The target is the FK506-binding protein of Neisseria meningitidis serogroup C, from a family of enzymes that isomerize peptide bonds preceding proline.

Target sequence: MGSLIIEDLQESFGKEAVKGKEITVHYTGWLEDGTKFDSSLDRRQPLTITLGVGQVIKGWDEGFGGMKEGGKRKLTIPSEMGYGAHGAGGVIPPHATLIFEVELLKVYE

The starting design is a 66-residue minibinder: SKNEEAFFKLMDEYVAELEKSGLSEKDKKELISMFLGLRPDLSPEKLEKMKADMRAAREEYLKRAQ

The two are predicted to dock like this:
Amino acid sequence: MGSLIIEDLQESFGKEAVKGKEITVHYTGWLEDGTKFDSSLDRRQPLTITLGVGQVIKGWDEGFGGMKEGGKRKLTIPSEMGYGAHGAGGVIPPHATLIFEVELLKVYE
Amino acid sequence: SKNEEAFFKLMDEYVAELEKSGLSEKDKKELISMFLGLRPDLSPEKLEKMKADMRAAREEYLKRAQ
């Protein structure tokens, strides 16, 4: 069993991402073998979510907390905080550890 | 759980619809990837939103493909 690993890649001093707030991020996600399965940067479309309310996988809800605008993190998400034994859409295999690099672009009121 | 079961059923149905659509492999992957990140035990309310968003995204891509 793995645990969520959070590595701050870039410090920042803007608004803080807290539970209940909308945030806009850019992200890139890989499987452990280096396969990139998704990137908002490749689509040139950042993602807006509400943090900490069960909209996104547990690894994100826990991993984005405390980030500040302009911050960057690497998240290593064990499968139980992602898609578990099921995987997803033929893109995420069963039991996959997910690796994300995320950049917090905006925190909304 | 029944929320997780509903989520995976919806995702599987979405993938099946995309496979029948005639969309390119690139477009199908993009459409699937839009919903990666969502929690597999979404509440029924959020699952209905996911379903609506899937429908809208697929419709947009089909329109572009014509």
């Amino acid at each position: 069993m793995g645990s969520l690993i959070i590595e701050d890649l870039q410090e920042s001093f803007g608004k803080e991402a807290v539970k209940g707030k909308e945030i806009t991020v850019h992200y890139t996600g890989w499987l452990e073998d280096g396969t990139k399965f998704d990137s908002s940067l490749d689509r040139r479309q950042p993602l807006t979510i509400t943090l900490g309310v069960g909209q996104v996988i547990k690894g994100w809800d826990e991993g984005f907390g405390g980030m500040k605008e302009g911050g960057k993190r690497k998240l290593t998400i064990p499968s139980e905080m992602g898609y578990g034994a099921h995987g997803a859409g033929g893109v995420i295999p069963p039991h996959a550890t997910l690796i994300f690099e995320v950049e917090l672009l905006k925190v909304y009121e | 759980s029944k929320n997780e079961e509903a989520f995976f059923k919806l995702m599987d149905e979405y993938v099946a619809e995309l496979e029948k659509s005639g969309l390119s492999e690139k477009d199908k992957k993009e459409l699937i990837s839009m919903f990666l990140g969502l929690r597999p035990d979404l509440s029924p309310e959020k699952l209905e939103k996911m379903k609506a968003d899937m429908r809208a995204a697929r419709e947009e891509y089909l329109k572009r493909a014509q």

The target's site is a hydrophobic pocket formed by Tyr27, Phe37, Leu47, Val56, Ile57, Trp60 and Phe100, bordered by loops carrying Gln55 and Tyr83 through Ile92. The binder meets it with two helices and a loop. None of these binders has been made or tested; all structures and outcomes are computed predictions. Each design is built on and compared with the reference, the best design so far.

Problem: Up, down or flat: how does L36A+G37T affect predicted binding?

Solution: Up. Thr37 keeps glycine's backbone hydrogen bond to target Ile57 and adds packing against Tyr27 and Trp60. Ala36 retains target Ile92 but gives up Phe37 and Val91, while the binder's Phe35 backbone gains a bond to target Tyr83. Filling the pocket may explain the gain, though neither replacement is isolated. This design becomes the reference.

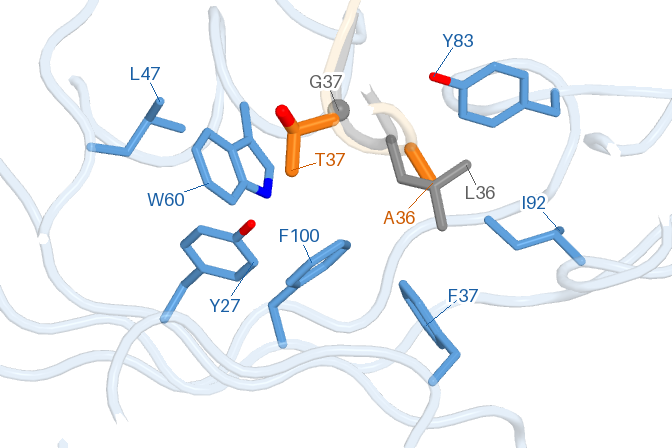
L36A+G37T is shown near target Tyr27, Trp60 and Ile92, with old side chains gray, new ones orange and target residues blue. Dashes in these pictures mark polar contacts in a single prediction; some don't hold up in repeat predictions, and the text doesn't count them.

Problem: Is F7V+M34T predicted to bind more tightly than the reference?

Solution: No, far less tightly, with no reliable placement on the target. In the reference, Phe7 rests against target Tyr83 and Met34 against target Arg43. Shorter, beta-branched residues may lose that reach and destabilize their helices.

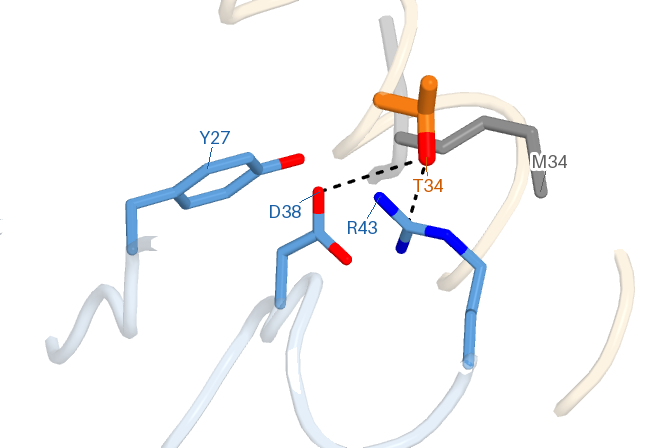
M34T is shown near target Tyr27, Asp38 and Arg43.

Problem: A colleague expects L38E+R39H to bind more poorly than the reference. Does the prediction agree?

Solution: Yes, by a wide margin. Reference Leu38 touches target Gln55 and bonds through its backbone to Tyr83. Arg39 lies along target Gly54, Val56 and Lys58, hydrogen-bonds to the Gln55 and Val56 backbones, and forms a salt bridge with Asp61. The new complex is too uncertain to show which contacts fail.

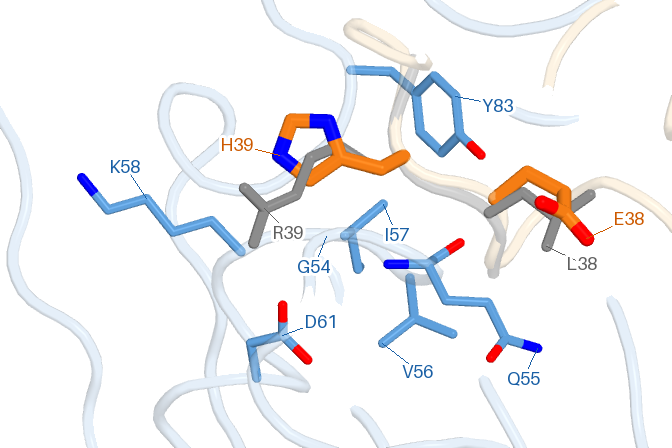
L38E+R39H is shown near target Gln55, Asp61 and Tyr83.

Problem: How would binding shift if the binder took on P40S?

Solution: It is predicted to weaken sharply, leaving no dependable pose. Pro40 sits against target Tyr83, and its ring restricts the backbone. Serine probably loosens the binding loop, besides offering less nonpolar surface.

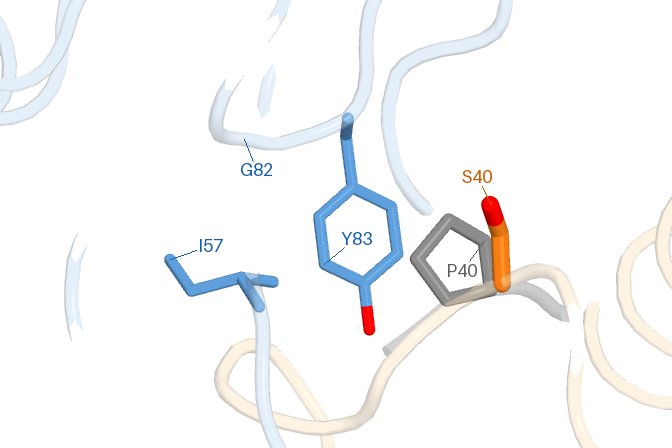
P40S is shown near target Ile57, Gly82 and Tyr83.

Problem: Does I32L+M34H help or hurt predicted binding?

Solution: It hurts badly, and the binder's position becomes uncertain. Reference Ile32 meets target Gly89 and Val91, and Met34 meets target Arg43. Leucine's different branching or histidine's rigid, polar ring may fit poorly, but their effects cannot be separated.

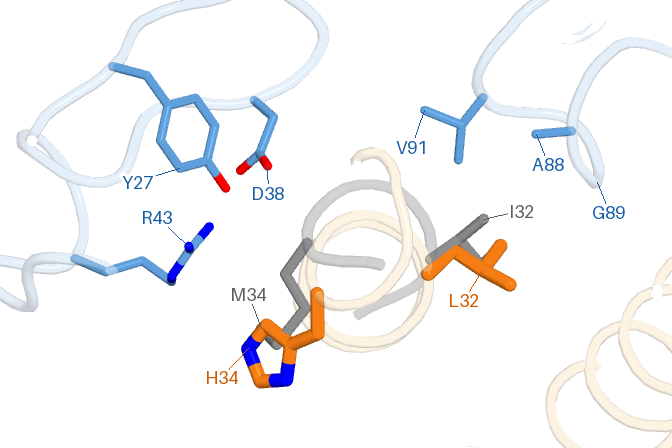
I32L+M34H is shown near target Arg43, Gly89 and Val91.

Problem: Say plainly whether T37Y+L42H helps or harms predicted binding.

Solution: Neither, really. Tyr37 trades target Tyr27 for Leu47 while keeping Trp60 and the Ile57 bond, and His42 adds a hydrogen bond to the target's Gln55 backbone. Among other shifts, binder Ala36 gains target Phe37, while Pro40 loses target Tyr83. Gains and losses may cancel, and the reference stays.

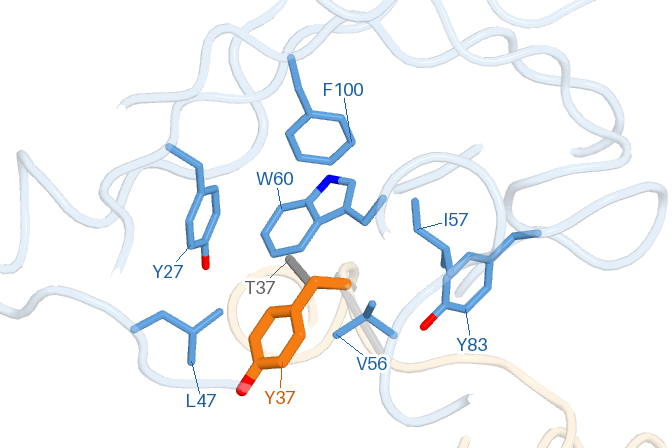
T37Y is shown near target Tyr27, Leu47 and Trp60.

Problem: Up, down or flat: where does M34Y+R39L take predicted binding?

Solution: Far down, with no credible bound arrangement. Leu39 cannot reproduce arginine's salt bridge to target Asp61, and Tyr34 puts a bulky ring where flexible methionine meets target Arg43. Either could be responsible.

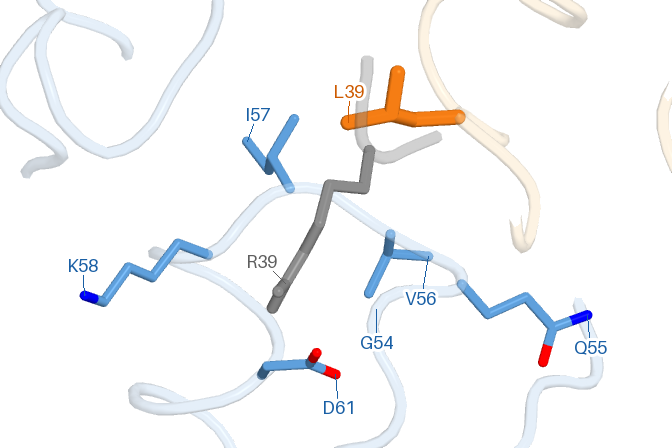
R39L is shown near target Val56, Lys58 and Asp61.

Problem: Is R39F predicted to bind more tightly than the reference?

Solution: No, much less tightly, and no convincing complex emerges. Arginine's slender chain follows the target from Gly54 to Lys58. A rigid, nonpolar ring plausibly fits badly along this stretch of exposed backbone.

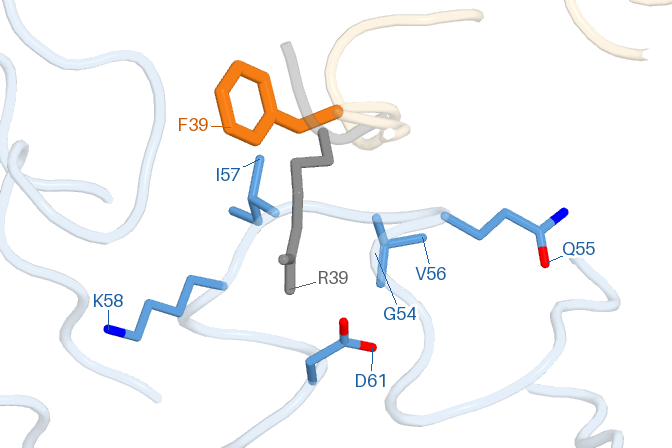
R39F is shown near target Gly54, Gln55 and Lys58.

Problem: A colleague thinks A36G+L38F weakens binding. Is that the prediction?

Solution: Yes, and severely, with the pose unresolved. Glycine removes the methyl group that touches target Ile92 and may make the loop too mobile. Phenylalanine may also crowd the space Leu38 occupies beside target Gln55.

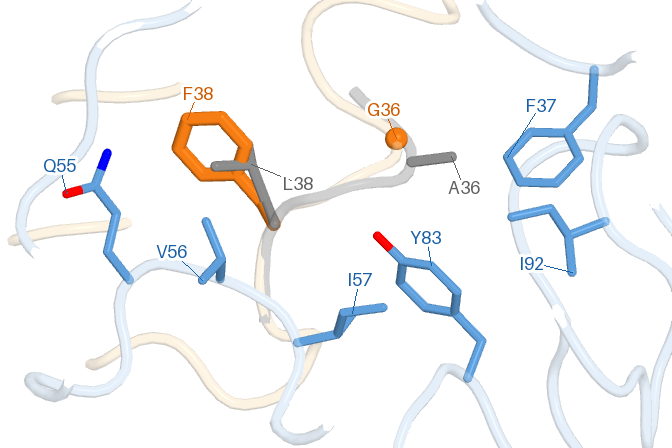
A36G+L38F is shown near target Gln55, Tyr83 and Ile92.

Problem: How would binding shift with A36L+T37P?

Solution: It is expected to weaken. Leu36 regains target Phe37 and Val91, and Pro37 nestles against target Tyr27, Leu47 and Trp60. However, binder Phe35 loses its bond to target Tyr83, and Arg39 loses its hydrogen bond to Val56 and its salt bridge. Proline may distort the loop enough to outweigh the added packing.

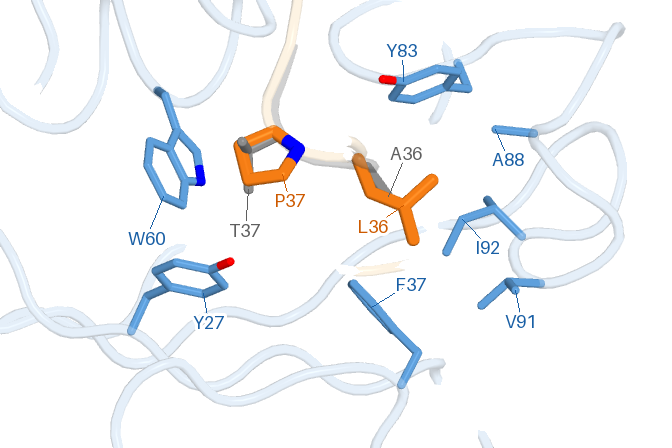
A36L+T37P is shown near target Phe37, Trp60 and Val91.

Problem: Does F8H+S33E help or hurt modelled binding?

Solution: It hurts greatly, leaving no trustworthy structure. Reference Phe8 lies against target Tyr83 and His86, while Ser33 bonds to the target's Phe37 backbone beside Asp38. Glutamate could be repelled by that aspartate, and histidine offers weaker hydrophobic packing.

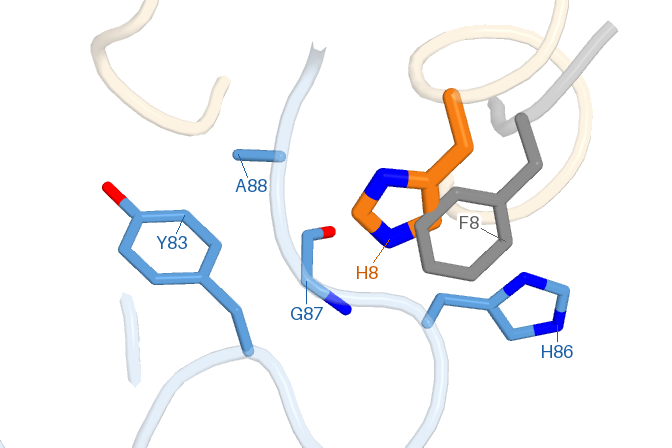
F8H is shown near target Tyr83 and His86.

Problem: Say plainly whether T37P+L38P helps or harms predicted binding.

Solution: It harms it severely, and the binder finds no clear seat. In the reference, the backbones of these residues bond to target Ile57 and Tyr83. Consecutive prolines lack amide hydrogens and may force an unsuitable loop shape.

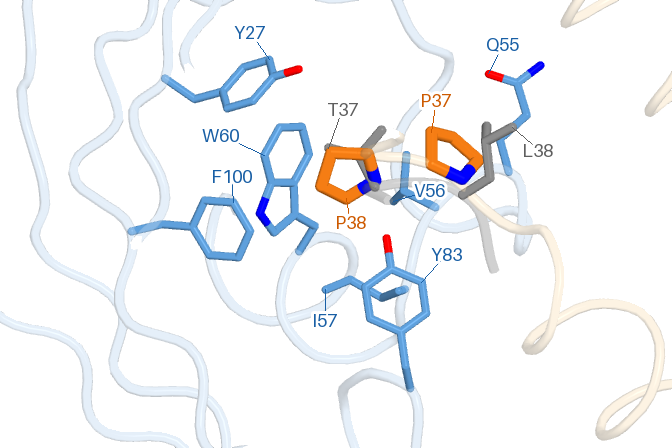
T37P+L38P is shown near target Ile57, Trp60 and Tyr83.

Problem: Up, down or flat: what does A36F+R39F do to predicted binding?

Solution: Steeply down, with contacts too uncertain to interpret. Rings replace the alanine beside target Ile92 and the arginine paired with target Asp61. R39F already fares this way alone, so A36F evidently fails to rescue it.

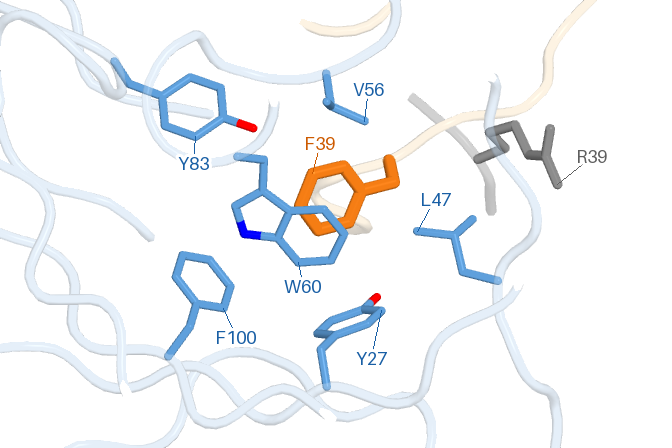
R39F is shown near target Tyr27, Trp60 and Phe100, with the old binder laid onto the new pose.

Problem: Is R39S predicted to bind more tightly than the reference?

Solution: Yes, more tightly. Ser39 keeps the backbone bond to target Gln55 and contact with Val56, so the lost salt bridge appears dispensable. Binder Met11 gains target Gly89, while Phe35 loses its bond to target Tyr83. These contacts do not clearly explain the gain, though a small polar residue may help the loop settle. This design becomes the reference.

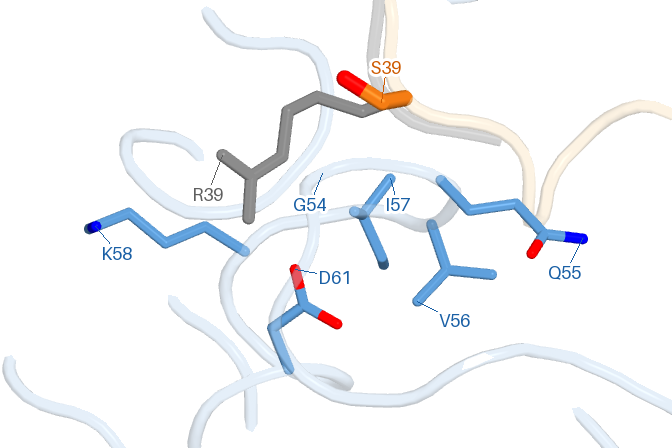
R39S is shown near target Gln55, Val56 and Asp61.

Problem: A colleague suspects I32V+S33G binds more poorly than the reference. Does the prediction agree?

Solution: No, predicted binding is stronger. Val32 preserves contact with target Gly89 and Val91. Gly33 loses serine's hydrogen bond and only grazes target Phe37, Asp38 and Val91. Less bulk might let the helix sit more comfortably, but neither replacement can be credited alone. Both enter the reference.

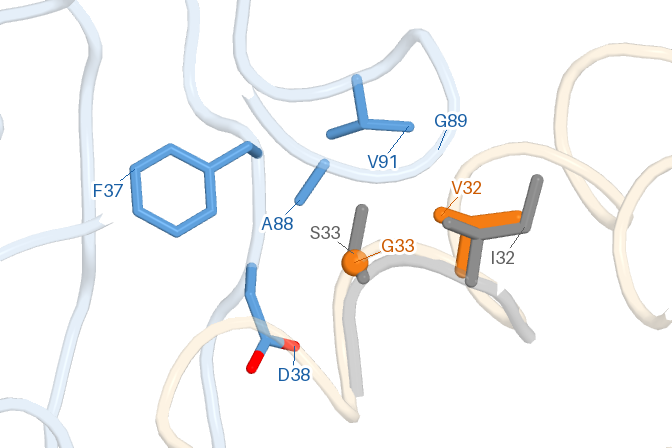
I32V+S33G is shown near target Phe37, Asp38 and Val91.

Problem: How would binding shift with M34R+T37V?

Solution: It is predicted to stay about level. Val37 matches threonine's packing against target Tyr27, Trp60 and Phe100 and keeps the Ile57 bond, while its backbone bond to Tyr83 passes to binder Phe35. Arg34 still touches target Arg43 but brings like charges together, which could mask a benefit from valine. The reference stays.

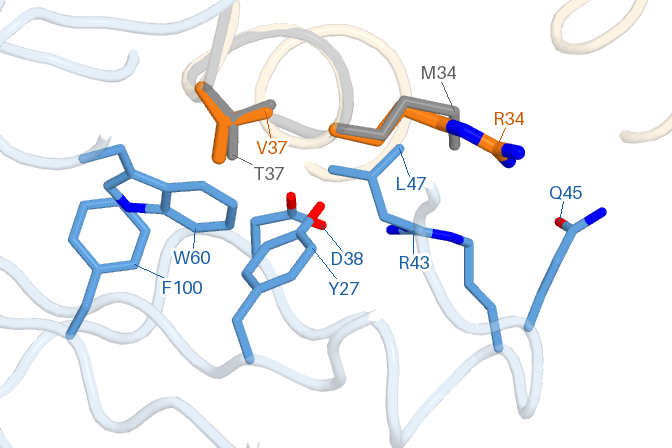
M34R+T37V is shown near target Arg43, Trp60 and Phe100.

The best design carries I32V+S33G+L36A+G37T+R39S and is predicted to bind far better than the start, with a confidently modelled interface: SKNEEAFFKLMDEYVAELEKSGLSEKDKKELVGMFATLSPDLSPEKLEKMKADMRAAREEYLKRAQ

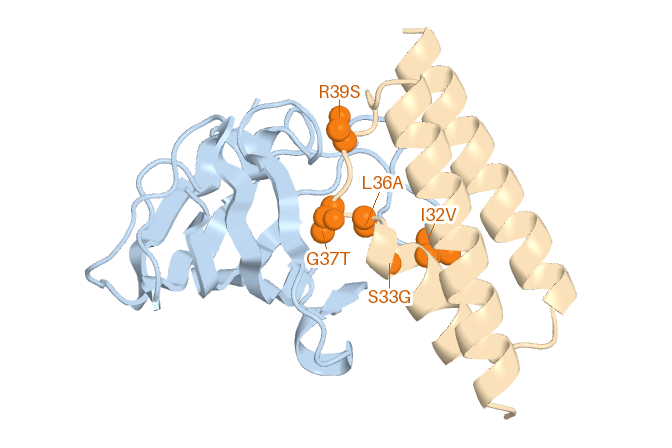
The whole final complex shows the target in pale blue, the binder in pale orange and side chains that differ from the start as orange spheres.

The predictions favor a binder loop whose backbone bonds to target Gln55, Ile57 and Tyr83 while position 37 fills the aromatic pocket. Threonine serves there, and valine or tyrosine is tolerated in paired replacements. They also favor small residues nearby: Val32, Gly33, Ala36 and Ser39. Pro40 is worth keeping, as are, on less direct evidence, the binder's hydrophobic Phe7, Phe8, Met34 and Leu38.

The clearest things to avoid are phenylalanine at binder position 39 and serine at 40. Paired replacements also cast doubt on histidine or leucine at 39, proline at 37 or 38, glycine at 36, and a negative charge facing target Asp38.